The binder covered a surface of a minor tail protein from an unclassified Caudoviricetes virus, where the end of a helix and the loop following it lay beside a set of β-strands. This surface offered exposed backbone groups, small hydrophobic patches and several charged side chains. All structures and outcomes described here were computed rather than measured, and real binding may differ.

Target sequence: MSKREQVLNALFARLSALSDVEVKRNAVLPVKIPDKGLIVLRDGNVGEPDVLLSPACYVFHHKAEIEVLIQQEDNADNDAKLDRVLEAIGRIISVDVTLSGLIDYMRAEPPEFIEQPVDGGLTIKGAVVPIVLEYTTTNALL

Starting design, a 93-residue minibinder: MSLKGAYIKVEVNIVSDDPELESLDGEDYYIPVSSVEEFEKLVEEGFDIDGFHFEKVEPNQPNDAVLRADLVDEDDKLLIPARGGVYEVKPLN

The two are predicted to dock like this:
């Protein structure tokens, strides 16, 4: 398993510990958002690495994406539910920035909010949170 | 081997609600070091910034800050991969 895949699996495992929301990886978005909300972790962009020479290695700044989607029975509840999920993600990041030593460092970037009205239906409110994952390999595909 | 013109570059992100720590948030700090061994020692054992002591704590425990520590040369070039960690922050007395 490549370093990249190990890192994404580790982050997914941390997010999957959240009990008050459904958590998927790279899933196709459903027609109906689960009642408790949905997190989808996306692979995102690995980016161009920094190259170190002693020892020779590649340092990646891989930007993964956490998509959060909320659709409550009362649209007025969407803001509070989304905020609670974002806070829970923030706590996961703030208590261990190394994923148990698997990576060098990680940080969340500010969320980008989205809202999708549905004619005659319940509004979907969401956010995309970029997560910058810094990890080091000897080869871009290992 | 000793290094010439090297620094620990510390990127501080405060996660505590303590208003005394606000001025540290989002700032970069530079601490001179003379070796990789000294860098590793300070990161693991603790260091001082602006009248505060930073002490590394175990992950998944309460903490005041998350840090990224880089060993850089005088041109701000990274010499080894970064060291991330979570820290308690206490005023110096």
């Amino acid at each position: 398993m490549s370093k990249r895949e190990q890192v994404l699996n580790a982050l997914f495992a941390r997010l999957s510990a959240l009990s008050d929301v459904e958590v998927k990886r790279n899933a196709v978005l459903p027609v109906k958002i689960p009642d408790k909300g949905l997190i989808v972790l996306r692979d995102g962009n690995v980016g161009e690495p920094d190259v170190l020479l002693s020892p020779a290695c590649y340092v990646f700044h891989h930007k993964a994406e956490i998509e959060v989607l909320i659709q409550q029975e009362d649209n007025a509840d969407n803001d509070a539910k989304l905020d609670r999920v974002l806070e829970a993600i923030g706590r996961i990041i703030s208590v261990d920035v190394t994923l148990s030593g698997l990576i060098d460092y990680m940080r969340a970037e500010p969320p980008e909010f989205i809202e999708q009205p549905v004619d005659g239906g319940l509004t979907i409110k969401g956010a995309v949170v970029p997560i910058v994952l810094e990890y080091t390999t000897t080869n871009a595909l290992l | 081997m000793s290094l010439k013109g090297a620094y620990i570059k510390v990127e501080v992100n405060i996660v505590s609600d303590d208003p005394e720590l606000e001025s540290l948030d989002g700032e970069d700090y530079y601490i001179p070091v003379s070796s990789v061994e000294e860098f590793e020692k300070l990161v693991e054992e603790g260091f001082d910034i602006d009248g505060f002591h930073f002490e590394k704590v175990e992950p998944n425990q309460p903490n005041d800050a998350v840090l990224r520590a880089d060993l850089v040369d005088e041109d701000d070039k990274l010499l080894i991969p970064a060291r991330g960690g979570v820290y308690e922050v206490k005023p110096l007395n």

Around the helix end, binder N60 and N63 hydrogen-bonded to the backbone of target V95 and S94, respectively, while binder P59 rested on target D96 and binder V66 on target S94 and V97. Along the strands, binder N13, R68 and G84 made polar contacts with target Y105, E134 and D104, respectively, and binder L78 and P81 lay against target L52. Each mutant was made from, and compared with, the best design so far, termed the incumbent.

## Mutant 1: L78Y

Binder L78, in a loop, lay against target L52. Predicted affinity rose with tyrosine, and the mutant became the incumbent. Y78 kept that contact, leaned on target D50 and hydrogen-bonded to target D50 and H61. A ring tipped with a hydroxyl probably suited this mixed nonpolar and polar patch.

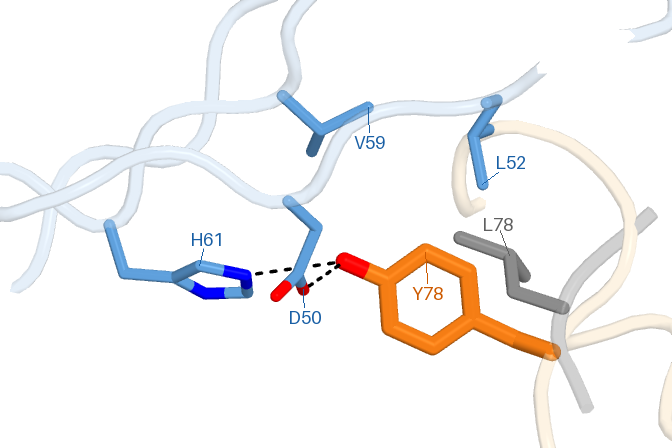
L78Y, with the old side chain in gray, the new one in orange, and target D50, L52, V59 and H61 in blue. These views use one predicted model apiece and draw its polar contacts as dashes; some don't hold up in repeat predictions, and the text doesn't count them.

## Mutant 2: V86I

V86, on binder strand 6, contacted target V95. Adding a single methylene group caused a large fall in predicted affinity, and valine was retained. The mutant could not be placed reliably on the target, so no contacts were available to explain the result.

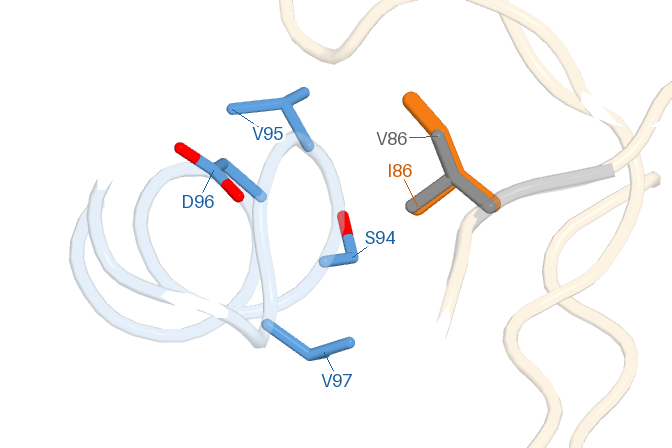
V86I overlaid on the incumbent's pose, with target S94, V95, D96 and V97.

## Mutant 3: I80S

Binder loop residue I80 only grazed target L52 and S54. With serine, predicted affinity fell and the incumbent stood. S80 still brushed target L52, but hydrogen bonds were lost between binder N13 and target Y105, binder N63 and target S94, and binder Y78 and target D50. The smaller residue may have altered how the binder was seated.

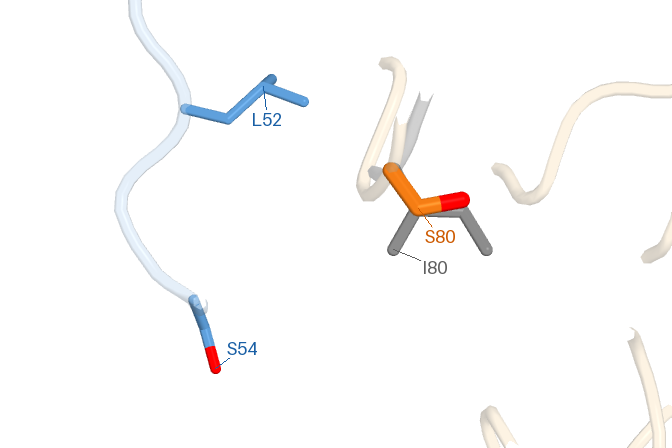
I80S beside target L52 and S54.

## Mutant 4: D28E+V66N+I80S+V86I

Binder D28, on strand 2, had no persistent target contact, whereas V66, on strand 5, lay against target S94, V97 and Y105. Binder I80 grazed target L52 and S54, and binder V86 touched target V95. The combination raised predicted affinity, and all four substitutions were carried forward.

Binder N66 hydrogen-bonded to the backbone of target S94 while staying against S94 and V97, and binder I86 reached both target V95 and V97. Binder E28 remained out of contact, and S80 skimmed target L52. Elsewhere, binder V15 settled on target S94, while binder Y78 lost its hydrogen bond to target D50 and its close fit against D50 and L52. The new backbone bond was a plausible contributor, although no substitution could be credited individually. I80S and V86I had each been unfavorable alone, so their effects appeared to depend on the surrounding sequence.

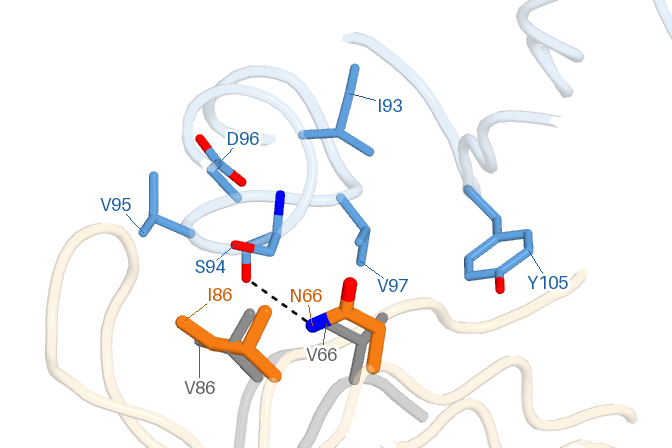
V66N and V86I with target I93 to V97 and Y105.

## Mutant 5: E11K+P59S+P81N+G84F

E11, on binder strand 1, formed a salt bridge with target R107. In the binder's loops, P59 rested on target D96 and P81 on target L52 and T136, while G84, on strand 6, shared a backbone hydrogen bond with target D104. Predicted affinity fell sharply, and the set was discarded. No dependable binding mode emerged. Lysine facing an arginine, the loss of two rigid prolines and a bulky ring in place of glycine were all possible causes.

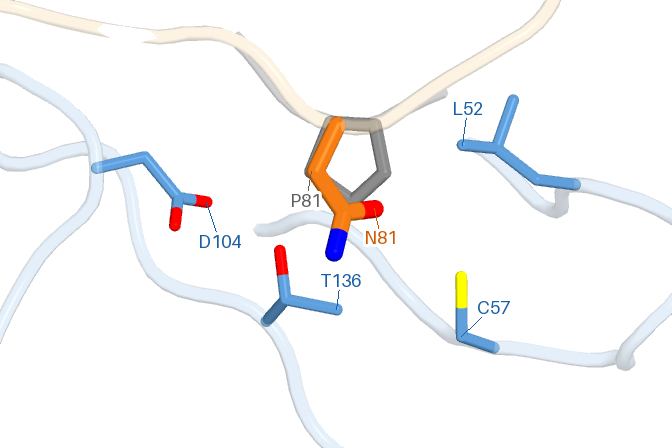
P81N overlaid on the incumbent's pose, with target L52, C57, D104 and T136.

## Mutant 6: L67K+Y78F+S80E+P81A

L67, on binder strand 5, made glancing contact with target V97 and Y105. Binder Y78 and S80 brushed target L52, and binder P81 sat on target L52 and T136. A steep fall in predicted affinity left the incumbent in place. The binder's position became uncertain, perhaps because of the added charges or a looser loop without proline, but these effects could not be separated.

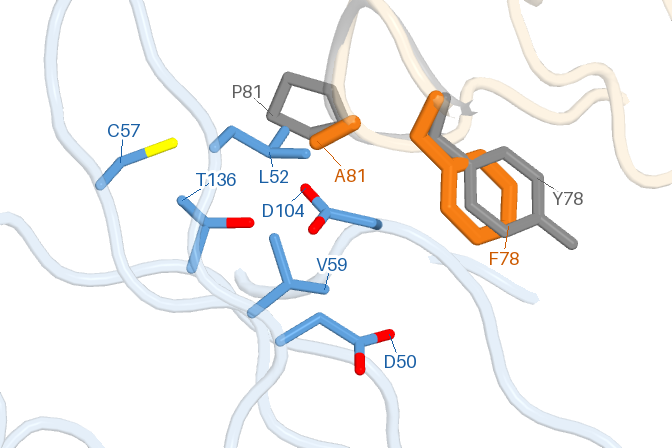
P81A and Y78F overlaid on the incumbent's pose, near target D50, L52, V59 and T136.

## Mutant 7: N66D+Y78S+S80L+I86L

Binder N66 bonded to the backbone of target S94 and touched target V97, binder I86 covered target V95 and V97, and binder Y78 and S80 skimmed target L52. This mutant was rejected after predicted affinity fell markedly. It gave no trustworthy model of the complex. Aspartate lacks the hydrogen-bond donor of asparagine, which may have mattered, although the other substitutions could also have been responsible.

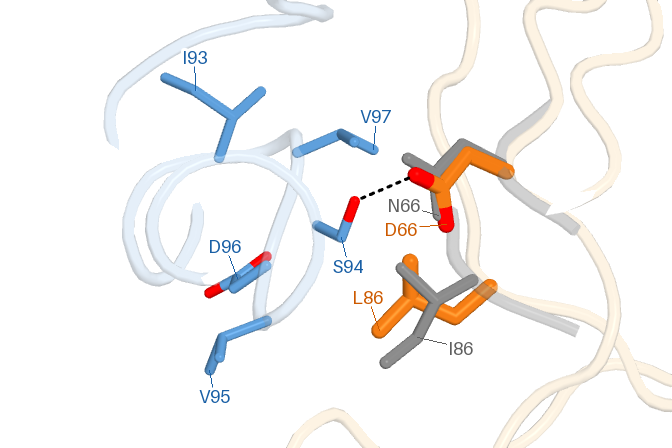
I86L and N66D with target I93 to V97.

## Mutant 8: N60M

Binder loop residue N60 was linked to target V95 by a hydrogen bond between their backbones. Methionine lowered predicted affinity greatly and was not kept. M60 preserved the bond and added packing against target V95 and D96. However, binder N63 and N66 both lost their bonds to target S94, and binder R68 came close to the like-charged target R107. The local gain apparently came at the expense of neighboring polar contacts.

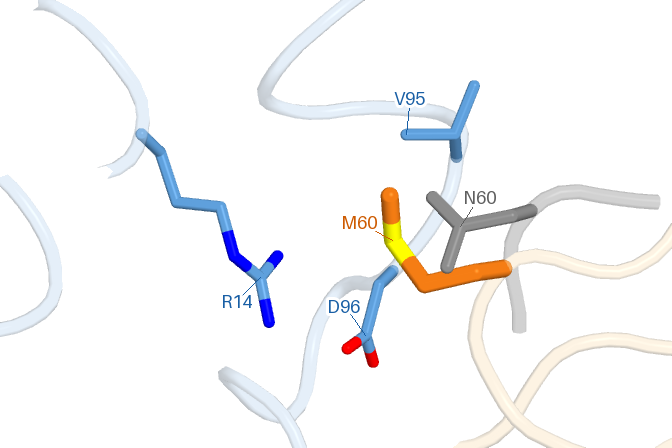
N60M with target R14, V95 and D96.

## Mutant 9: N13Q

On binder strand 1, N13 hydrogen-bonded to target Y105. Predicted affinity fell far below that of the incumbent, which was retained. Q13 lacked the bond and merely brushed target S94. Glutamine carries the same amide one carbon farther out, suggesting that reach mattered as well as chemistry.

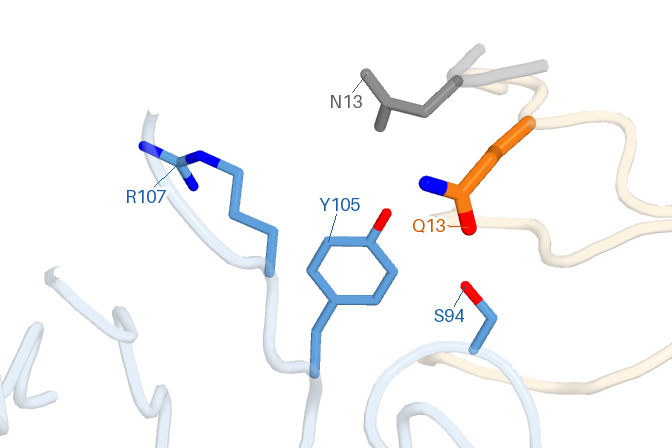
N13Q with target S94, Y105 and R107.

## Mutant 10: L67F

Binder L67 lay only marginally in contact with target V97 and Y105. Phenylalanine brought a large fall in predicted affinity, so leucine stayed. The ring made the same faint contacts, while binder N63 and N66 lost their hydrogen bonds to target S94. Extra bulk next to binder N66 may have displaced this part of the interface.

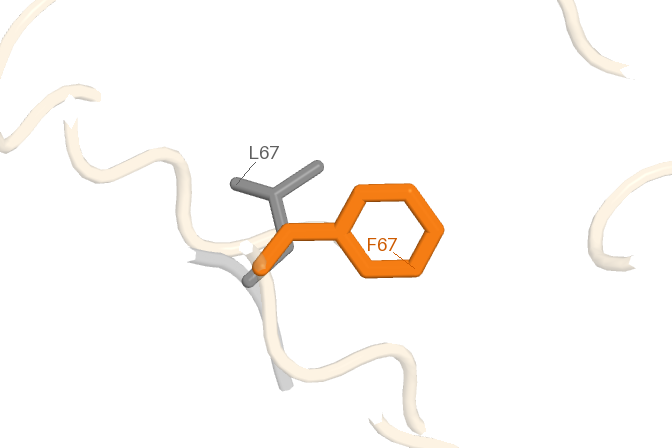
L67F, with no target residue near enough to be drawn.

## Mutant 11: P59Q+N60R+L67R+P81E

Binder P59 and N60 engaged target D96 and V95, respectively, binder L67 grazed target V97 and Y105, and binder P81 lay on target L52 and T136. Predicted affinity fell heavily, and none of the substitutions was adopted. No reliable bound arrangement was found. As in mutant 5, both prolines had been replaced, so loop flexibility was a possible cause, as were the new charges.

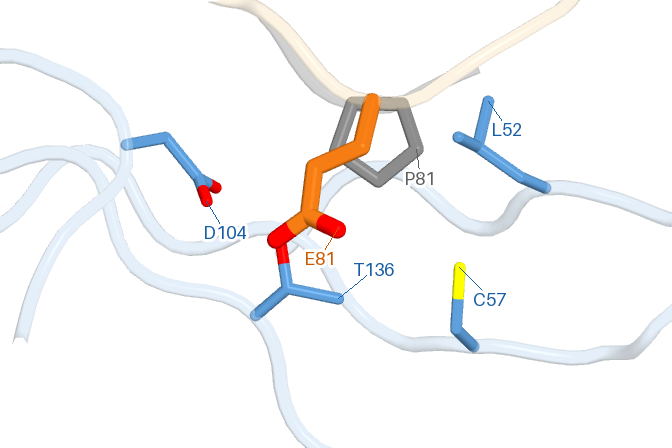
P81E overlaid on the incumbent's pose, with target L52, C57, D104 and T136.

## Mutant 12: A82D

A82, in a binder loop, lightly touched target D104 and E134. With aspartate, predicted affinity fell steeply, and alanine was retained. The mutant had no well-defined placement on the target. Repulsion between the new carboxylate and the two acidic target residues was a likely reason.

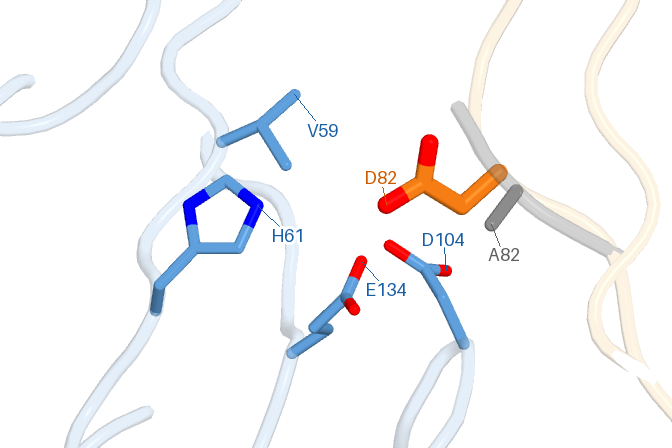
A82D overlaid on the incumbent's pose, with target V59, H61, D104 and E134.

## Mutant 13: A69T

A69, on binder strand 5, made no lasting contact with the target. Predicted affinity rose, making this mutant the incumbent. T69 made no such contact either, so the interface did not explain the gain. Threonine is β-branched and favors strands, and it may have steadied the one carrying binder N66 and R68.

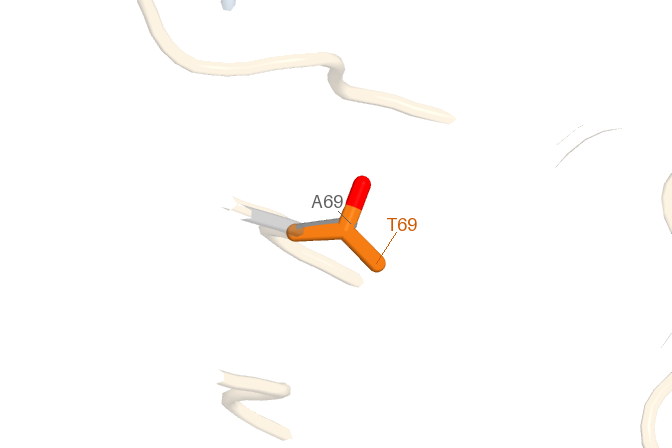
A69T, with no target residue close enough to appear.

## Mutant 14: E58D

Binder loop residue E58 had no consistent partner on the target. Shortening it to aspartate lowered predicted affinity, and glutamate was kept. D58 carried the same charge and likewise lacked a partner, leaving the fall unexplained by contacts.

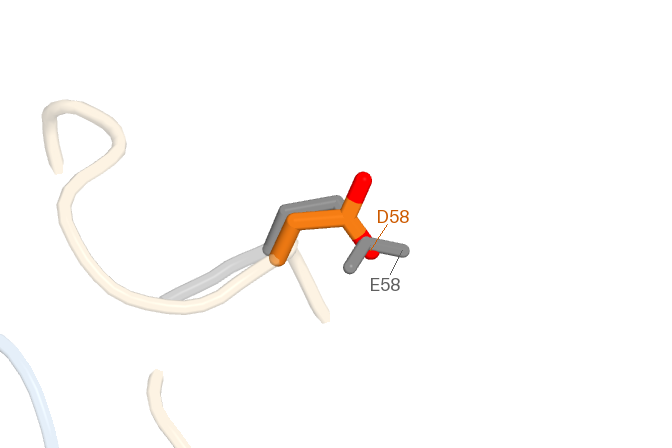
E58D, with no target residue within drawing range.

## Mutant 15: Y78L

In the incumbent, binder Y78 only skimmed target D50 and L52. Restoring the original leucine left predicted affinity essentially unchanged, and tyrosine remained. L78 fitted against target D50, L52 and V59. The earlier advantage of tyrosine had probably faded when its contacts loosened in mutant 4.

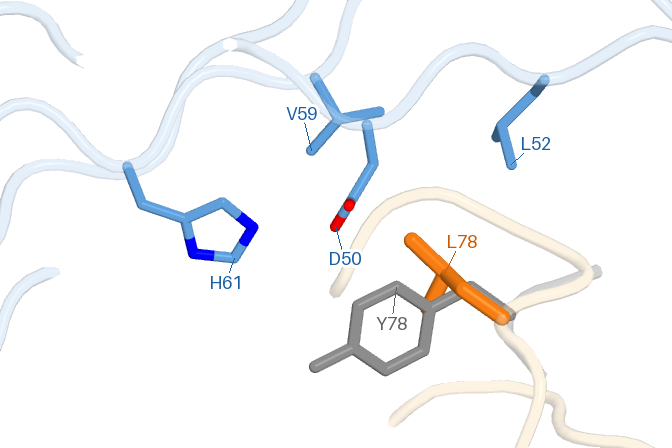
Y78L with target D50, L52, V59 and H61.

## Mutant 16: N66R

Binder N66 sat against target S94 and V97 and bonded to the S94 backbone. Arginine produced a pronounced fall in predicted affinity and was rejected. R66 touched both residues but made no hydrogen bond, while binder V15 parted from target S94 and binder I86 from target V97. The long side chain probably could not reproduce the close fit of a short amide.

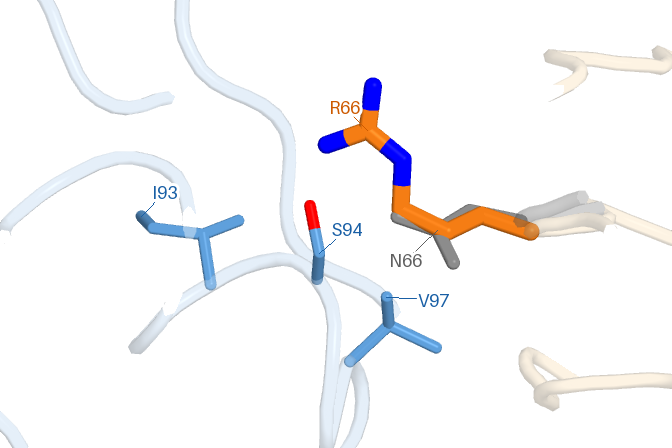
N66R with target I93, S94 and V97.

## Mutant 17: I86A

Binder I86 lay across target V95 and V97. Predicted affinity fell with alanine, and the incumbent was unchanged. A86 no longer held any target contact, and target S94 lost its packing with binder V15 and N66 and its bond to binder N63. New contacts of binder Y78 with target H61 and binder P81 with target V59 did not compensate. A methyl group was presumably too short to reach the two valines.

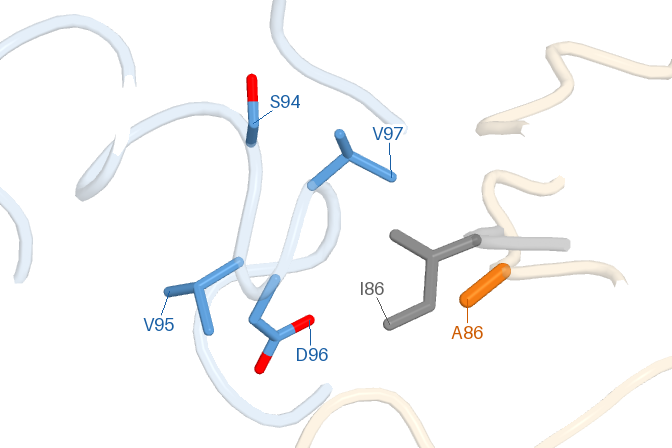
I86A with target S94, V95, D96 and V97.

## Final design and target preferences

The best design overall was mutant 13, which carried D28E+V66N+A69T+L78Y+I80S+V86I. Its predicted affinity had risen far above that of the starting design, and its interface was modelled with confidence.

Final sequence: MSLKGAYIKVEVNIVSDDPELESLDGEEYYIPVSSVEEFEKLVEEGFDIDGFHFEKVEPNQPNDANLRTDLVDEDDKYLSPARGGIYEVKPLN

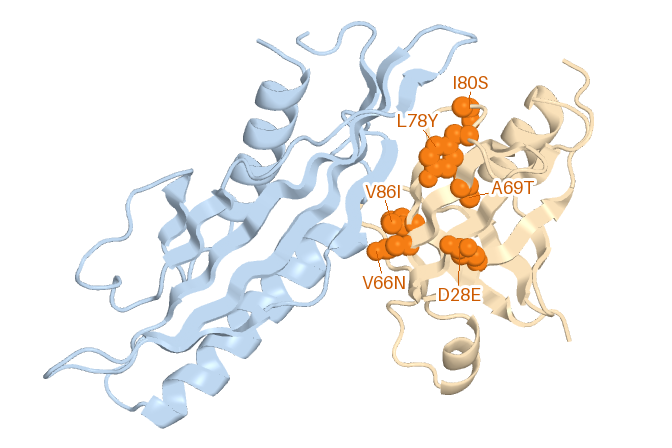
The whole final complex, with the target in pale blue, the binder in pale orange and side chains that differ from the start as orange spheres.

At the target's helix end, the predictions favored short polar side chains that bonded to exposed backbone, flanked by compact hydrophobic ones. Binder N63 and N66 bonded to target S94, and the backbone of binder N60 to target V95. Binder V15 and P59 packed alongside, and binder I86 covered target V95 and V97, although isoleucine was accepted only with the other substitutions of mutant 4.

Along the target's strands, the favored arrangement paired a short amide at binder N13 with target Y105, a positive charge at binder R68 with target E134, the ring of binder P81 with target L52 and T136, and the backbone of binder G84 with target D104. Of these, only N13 was tested alone. Binder position 78 ultimately accepted tyrosine or leucine, and binder T69 and E58 were preferred despite lacking steady target contacts.

The predictions disfavored an acid at binder position 82, the larger side chains tried at 13, 60, 66 and 67, truncation at 86, and every combination that replaced P81. Overall, they favored preserving the hydrogen bonds to target S94 and Y105 over adding packing at their expense.